Q: How does a helical minibinder grip a surface where greasy loop residues lie among polar and charged groups that need partners once buried? The target is an isochorismatase-like domain-containing protein from Lactobacillales.

Target sequence: MNNELLLVIDIQTGTLAPIIGKDKLINNINALIDFFHEHNAPIIFVQQAGYGAISSKVNKTMDDFITKKSKPNAFTSQEFAQTIEKINRKSVVVTGLMSNACVQHTCKGALANGYSVTLISDAHDSVIKPLRKIYNDRLSKQGATTLTTEEYLARK

Starting binder: DLSALELIIKFADYFDEKAPDDFKDYFLFMLFLYHAYRKAKNGPFSPEDLERAFDEFVEDEEDRPYVRLLRRILREFLREQ

Predicted structure:
Amino acid sequence: MNNELLLVIDIQTGTLAPIIGKDKLINNINALIDFFHEHNAPIIFVQQAGYGAISSKVNKTMDDFITKKSKPNAFTSQEFAQTIEKINRKSVVVTGLMSNACVQHTCKGALANGYSVTLISDAHDSVIKPLRKIYNDRLSKQGATTLTTEEYLARK
Amino acid sequence: DLSALELIIKFADYFDEKAPDDFKDYFLFMLFLYHAYRKAKNGPFSPEDLERAFDEFVEDEEDRPYVRLLRRILREFLREQ
């Protein structure tokens, strides 16, 4: 936990509404949030402009960071870029919505900016269910490490 | 169907590349892709079917800036197929 930060991407009232099976997604994300809080490790909640408040279903606290973005790749947000640089961790653990969009583009952005990327394979999702598996495979080939929530928590 | 899902994914990637930097209607775009995906599960799905799915999705909202943008990018994509 000494070099990791958790990204929770776009888990908001507007983005979560159409997701089928969202309870399992939220449970996995909250297990990771709780784990990071227990270890005093940083969390950034990324908020897409125009899609509502960060969902009350996630275990966010006042000590967690919140940054806004208007494009899929969070690194295009100056607020996000400044926050993640200030946090000064070299490994990002990625969760959120949606697998093929903001999750993919932020993973690629993190890799391009020199971060090690761990994509939690069952803690991101899409309205099109096959895309989760497809993008787990694609991003792994592009340099991300993929682990399930259980595998990640068991290793630590 | 893999080929139909592959077409939808190709368009999604194309749109992500071509959309302007200030695009705000990403959620509506995802709902369109979902509509197309549901049609693709119900039978053969060609590039012409993707455009039909879009026409169904936008129905009475043709004059909205989002709709005009998505239609323009979709038509550019389809010409390249």

A: It has to match each patch in both shape and chemistry. All structures and outcomes here are computed, with effects judged at the predicted interface rather than measured. Each mutant is compared with the template, the best binder so far.

Q: What does D13S/F23Y do, in helices 1 and 2?

A: It is expected to reduce affinity. Binder Asp13 has a hydrogen bond to target Tyr135 and a salt bridge to Arg138, while binder Phe23 only grazes target Ser70. The mutant cannot be placed reliably, so blaming the lost charge is an inference.

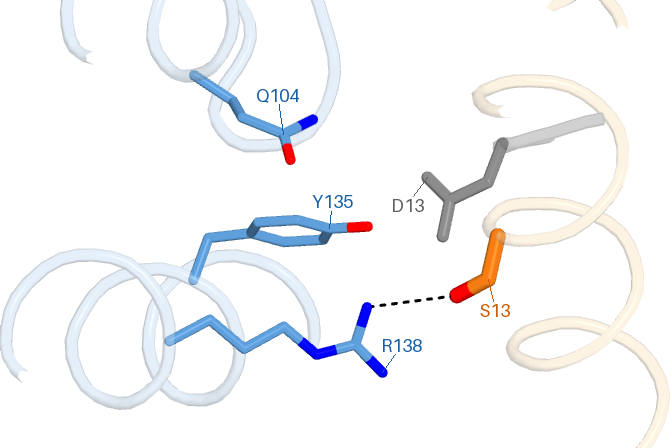
D13S near target Gln104, Tyr135 and Arg138, with the old side chain gray, the new one orange and target residues blue. Throughout, dashed lines are the polar contacts of just the one model drawn; the text counts only contacts that most of the models share.

Q: And Y26N/Y37E, both in helix 2?

A: Predicted affinity is lower. Binder Tyr26 meets target Ala101 and Tyr51, and binder Tyr37 covers target Ile128 and Pro130. Smaller polar groups probably suit these surfaces poorly, though the mutant has no dependable modelled position.

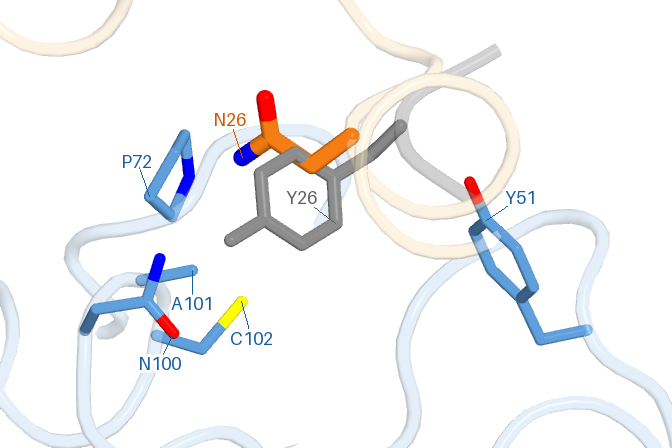
Y26N beside target Tyr51, Pro72 and Ala101.

Q: What about M30T/Y37F, in the same helix?

A: Predicted affinity is about level, so the template stays. Binder Thr30 keeps methionine's contact with target Met98, and binder Phe37 retains target Ile128 while losing Pro130.

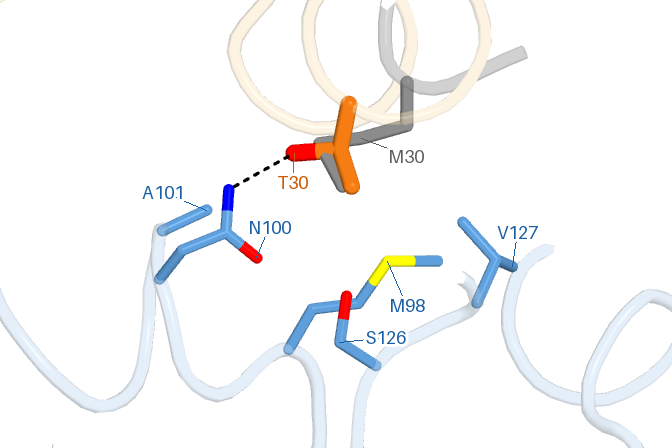
M30T near target Met98, Asn100 and Ala101.

Q: Suppose two helix 1 acids are lengthened, with D13E/D16E?

A: Little changes in silico. Binder Glu13 still reaches target Tyr135 and Arg138, and binder Glu16 still bonds to target His105, although binder Tyr26 loses target Ala101. Keeping the carboxylates seems to make the extra length tolerable here.

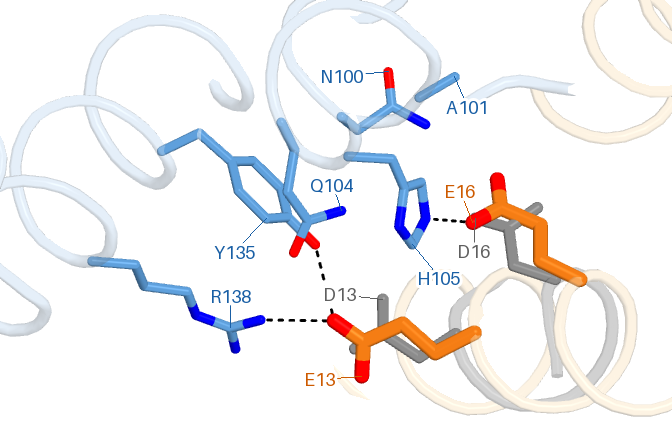
D13E/D16E with target His105, Tyr135 and Arg138.

Q: How does S3T/Y34G fare?

A: It outperforms the template in silico and takes its place. Binder position 3, in a loop, has no lasting target contact either way. In helix 2, Tyr34 rests against target Val127, which glycine only skims. Binder Met30 gains target Ala101, while binder Phe27 loses a backbone hydrogen bond to target Tyr51. Removing bulk may let the helix settle differently, but the contacts offer no clear explanation.

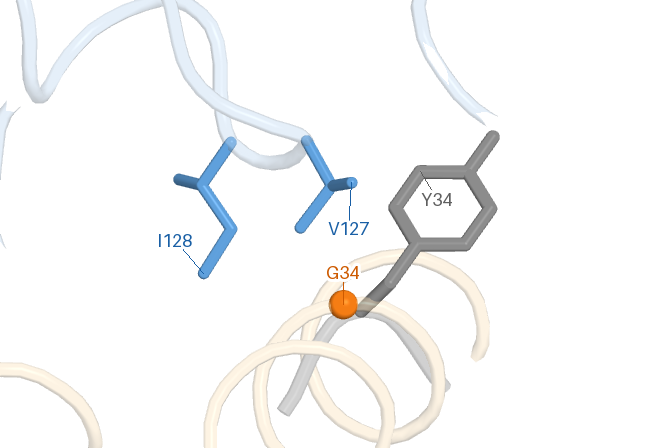
Y34G beside target Val127 and Ile128.

Q: What follows from Y26S/L31R/L33A, along helix 2?

A: Predicted affinity is far lower. Binder Ser26 hardly reaches target Pro72 and Ala101, which tyrosine covers, and binder Arg31 gives up leucine's contact with target Pro18. Position 33 remains marginal. Losing two nonpolar contact patches is the likely cost.

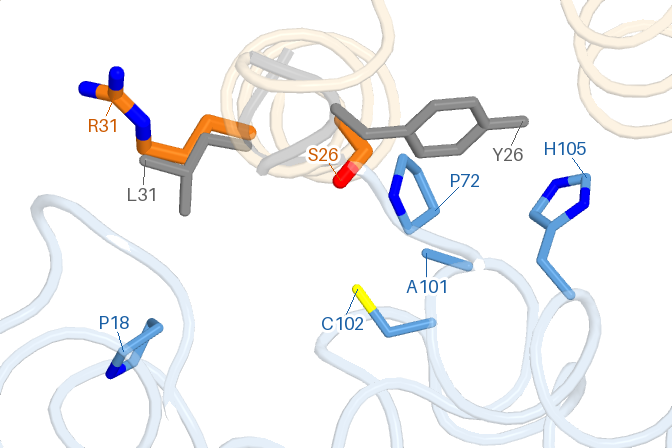
Y26S/L31R near target Pro18, Pro72 and Ala101.

Q: And F23A/M30N, also in helix 2?

A: This pair is expected to enhance affinity and is carried forward. Unlike phenylalanine, binder Ala23 nestles against target Gln48, Lys71 and Pro72, with a hydrogen bond between its backbone and that of target Ser70. Binder Asn30 keeps target Met98, loses Ala101 and turns simple contact with Asn100 into a hydrogen bond. Closer approach and polar pairing may both contribute.

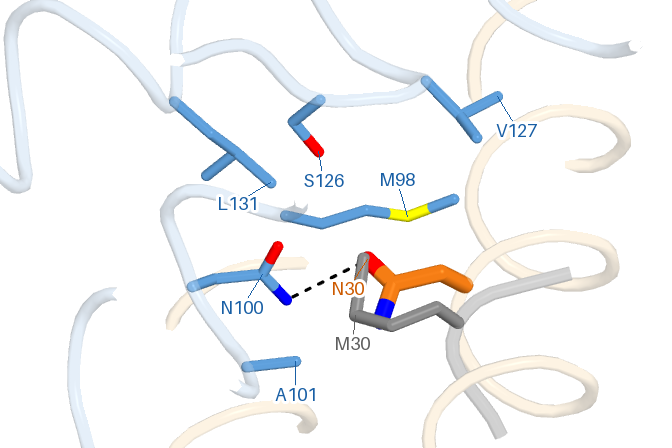
M30N with target Met98, Asn100 and Ala101.

Q: What does D22A/Y26W do?

A: Predicted affinity holds roughly steady, and the template is retained. Asp22, in a binder loop, has only glancing contacts to lose. Binder Trp26 still covers target Pro72 and Ala101 and leans on His105, to which tyrosine hydrogen-bonds. Another aromatic ring appears acceptable.

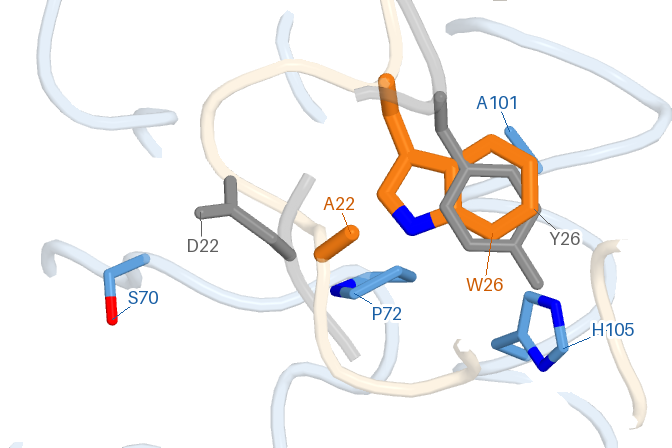
D22A/Y26W near target Ser70, Pro72, Ala101 and His105.

Q: How about D16Q/L31S?

A: It underperforms greatly in silico. Binder Gln16 keeps hydrogen bonds to target Gln104 and His105 and adds one to the Asn100 backbone, but binder Ser31 loses target Pro18. Extra hydrogen bonding apparently cannot offset losing the leucine, the negative charge or both.

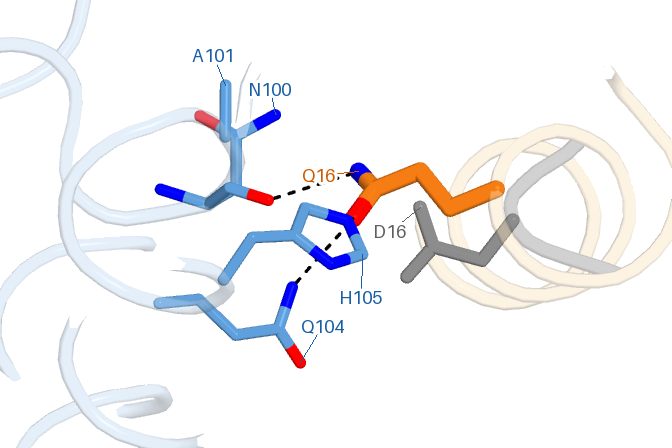
D16Q beside target Asn100, Gln104 and His105.

Q: What of the single replacement A12N, in helix 1?

A: Predicted affinity is higher, making this the template. Alanine has no consistent target contact, whereas binder Asn12 hydrogen-bonds to target Tyr135 and to both the side chain and backbone of Asn100. Binder Asp16 also gains packing against target His105. The benefit belongs to this one replacement, probably because an amide can both donate and accept hydrogen bonds.

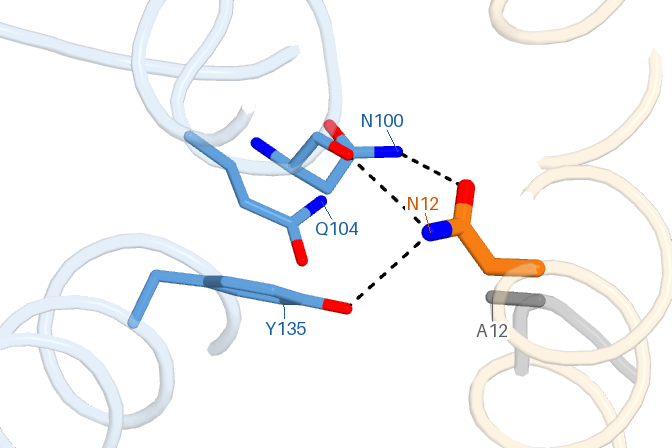
A12N with target Asn100, Gln104 and Tyr135.

Q: And L5N/D25G, in helices 1 and 2?

A: The mutant outperforms in silico and becomes the template. Binder Leu5's contacts with target Pro130 and Ile134 disappear, as does binder Asp25's hydrogen bond to target Tyr51, and binder Ile8 and Asn12 lose contacts too. Binder Ala23 and Lys24 gain packing against target Lys71 and Tyr51, respectively. This trade does not readily explain the result.

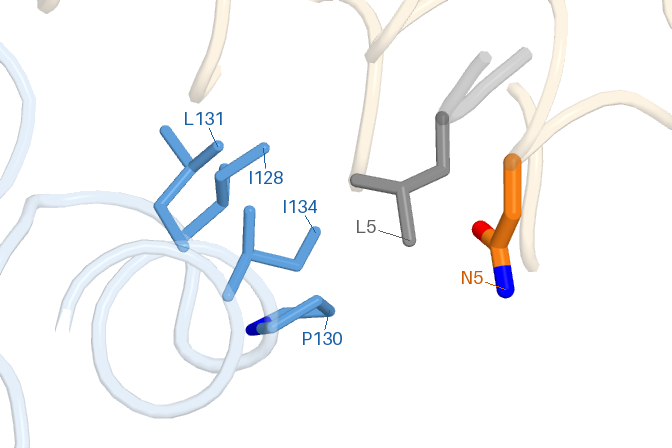
L5N near target Pro130 and Ile134.

Q: What happens when I9A/N12S shortens two helix 1 side chains?

A: It is expected to reduce affinity sharply. Binder Ile9 spans target Leu131 and Ile134, but alanine reaches only the latter. Binder Ser12 loses the hydrogen bonds to target Asn100 and Tyr135, and binder Asp16 switches from target His105 to Tyr135. Both replacements may simply be too short.

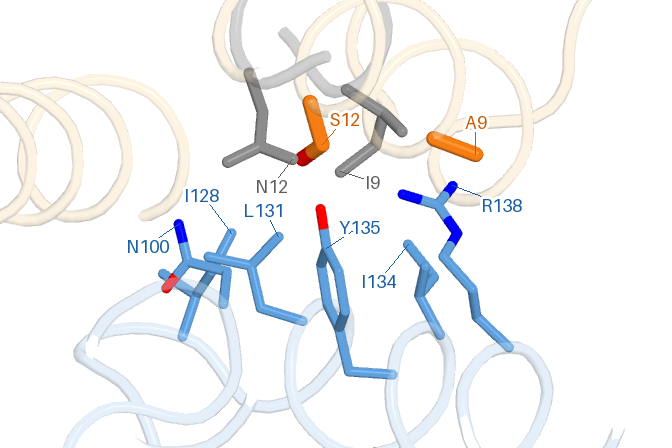
I9A/N12S with target Asn100, Leu131, Ile134 and Tyr135.

Q: And the combination N12S/D16Q?

A: Predicted affinity is much lower. Binder Ser12 again loses asparagine's hydrogen bonds, while binder Gln16 exchanges target His105 for Gln104, Tyr135 and the Asn100 backbone. Neither replacement is isolated, but engaging the same target residues from another position seems a poor substitute.

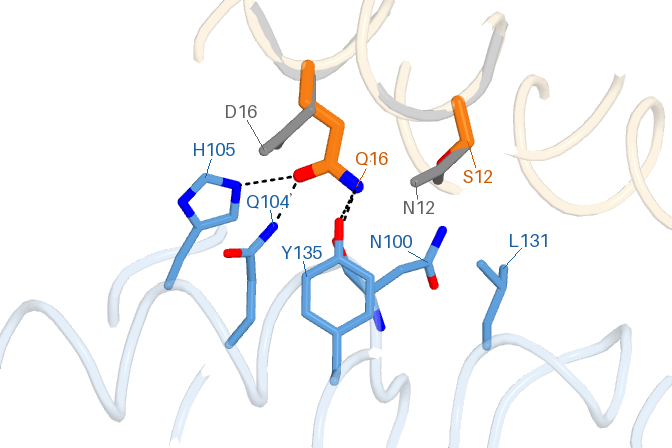
N12S/D16Q near target Asn100, Gln104, His105 and Tyr135.

Q: How does D13G/D22E compare?

A: It underperforms by a wide margin in silico. Binder Gly13 loses the salt bridge to target Arg138, and glycine may also loosen helix 1. Position 22 stays peripheral, though neighbouring binder Ala23 and Lys24 lose target Lys71 and Tyr51.

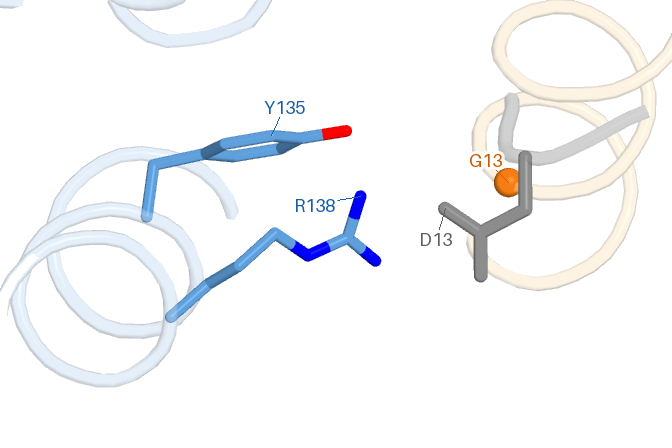
D13G beside target Tyr135 and Arg138.

Q: What about N5L/P20G/Y37F?

A: Together these are expected to enhance affinity, and all enter the template. Binder Leu5 regains target Pro130, which asparagine leaves alone. Gly20, in a binder loop, brushes target Pro72 and His105, where proline has no stable contact. Binder Phe37 covers target Ile128 and Pro130 as tyrosine does. Restored nonpolar contact and a freer loop are both plausible causes.

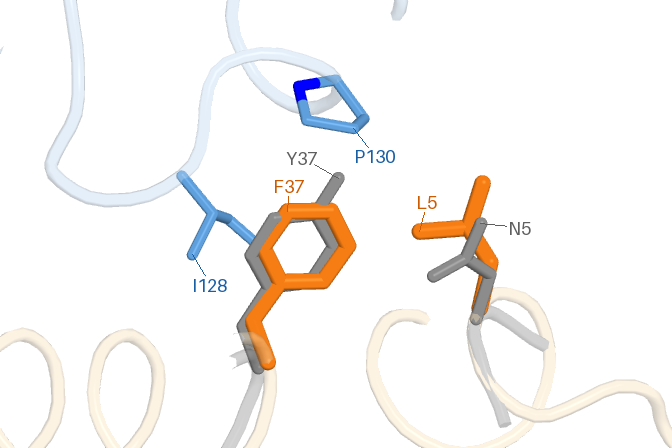
N5L/Y37F with target Ile128 and Pro130.

Q: What if F37Y puts the hydroxyl back?

A: Predicted affinity is essentially unchanged, and binder Phe37 stays. Either ring lies against target Ile128 and Pro130, suggesting that the previous gain comes from position 5, position 20 or both.

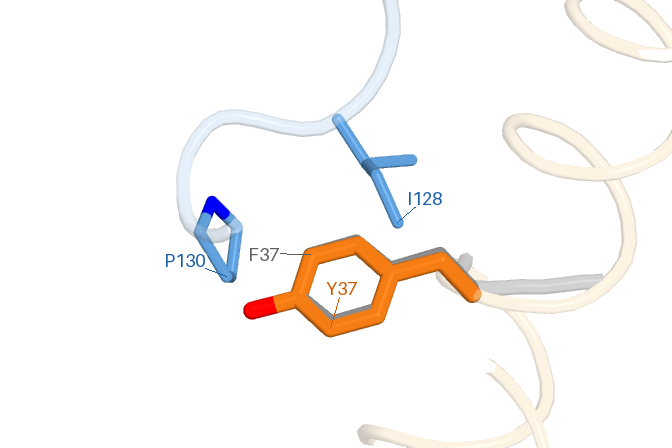
F37Y beside target Ile128 and Pro130.

Q: And D13E/G20I?

A: This mutant underperforms in silico. Binder Glu13 keeps the salt bridge to target Arg138, and binder Ile20 only grazes target Pro72. Elsewhere, binder Asp16 trades target His105 for Arg138, and binder Ile9 and Phe37 lose target Leu131 and Pro130. Since an earlier mutant tolerates Glu13, the bulkier loop residue is the likelier cause, though unproven.

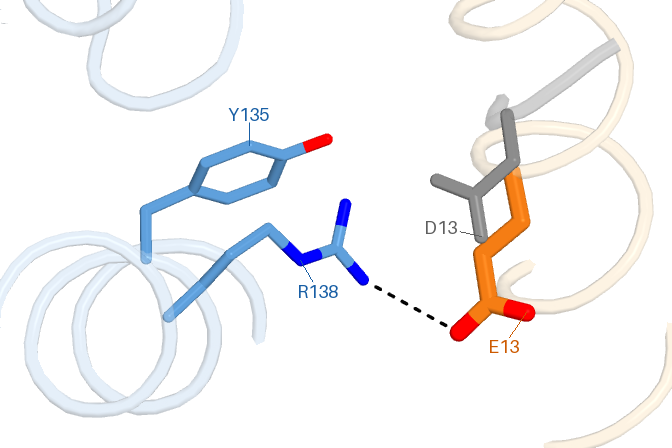
D13E near target Tyr135 and Arg138.

Q: What does Y26D/F37L do?

A: It is expected to reduce affinity greatly. Binder Tyr26 lies against target Asn100 and Ala101 and bonds to the Asn100 backbone, whereas aspartate bonds to target Tyr51 instead. Binder Leu37 keeps target Ile128 but misses Pro130, and binder Ala23 and Lys24 lose their packing. The broad rings probably supply coverage that these smaller groups cannot.

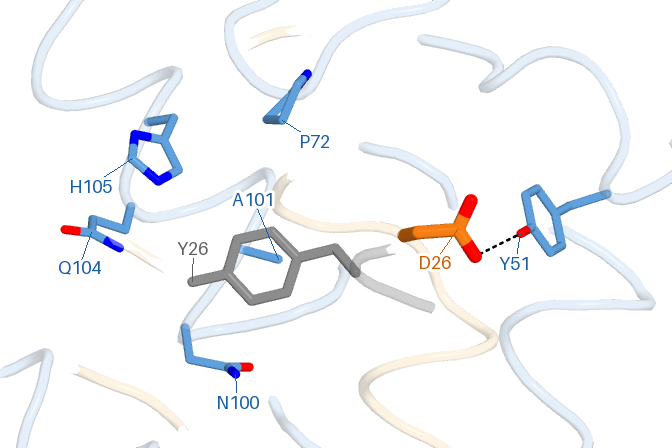
Y26D with target Tyr51, Asn100 and Ala101.

Q: How about K24P/D55E, in helices 2 and 3?

A: The two designs are comparable in silico, so the template stands. Binder Pro24 has a fainter contact with target Tyr51 than lysine does, and binder position 55 engages the target in neither form.

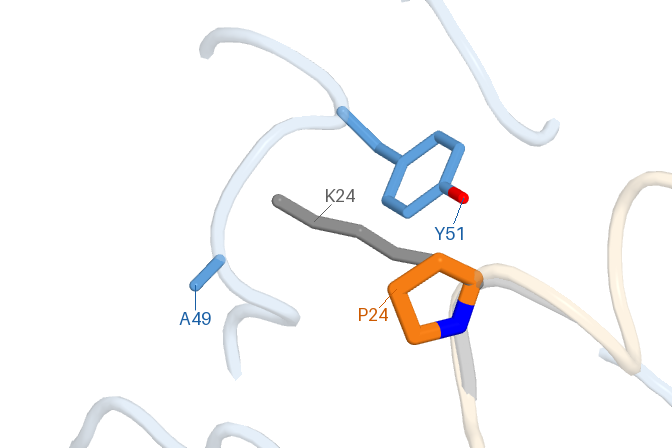
K24P beside target Ala49 and Tyr51.

Q: Which design is best overall?

A: The one carrying S3T/A12N/P20G/F23A/D25G/M30N/Y34G/Y37F. Its predicted affinity is far higher than the starting binder's, and its interface is modelled with confidence.

Final binder: DLTALELIIKFNDYFDEKAGDDAKGYFLFNLFLGHAFRKAKNGPFSPEDLERAFDEFVEDEEDRPYVRLLRRILREFLREQ

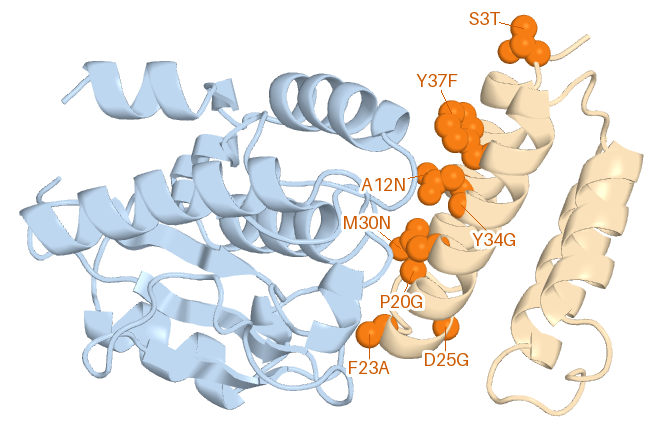
The whole final complex, with the target pale blue, the binder pale orange and side chains that differ from the start as orange spheres.

Q: So what does this target want from a binder?

A: The predictions favor a polar core flanked by nonpolar contacts. On binder helix 1, that means an amide at 12 linking target Asn100 and Tyr135, an acid at 13 for target Arg138 and another at 16 for target His105. Binder Leu5 and Ile9 cover target Pro130, Leu131 and Ile134.

On helix 2, they favor a small residue at 23 against target Lys71 and Pro72, an aromatic at 26 over target Ala101, and asparagine at 30 beside target Met98 and Asn100. Leucine at 31 meets target Pro18, and an aromatic at 37 spans target Ile128 and Pro130. Binder Phe27, never varied, contacts target Thr15, Pro18, Tyr51 and Met98. Glycines at binder positions 20, 25 and 34 accompany gains, although only Asn12 shows a benefit in isolation.

The predictions argue against neutralizing the acids at 13 and 16, shortening 9 and 12, or putting nonaromatic polar residues at 26, 31 and 37, with the caution that each of those replacements comes alongside others.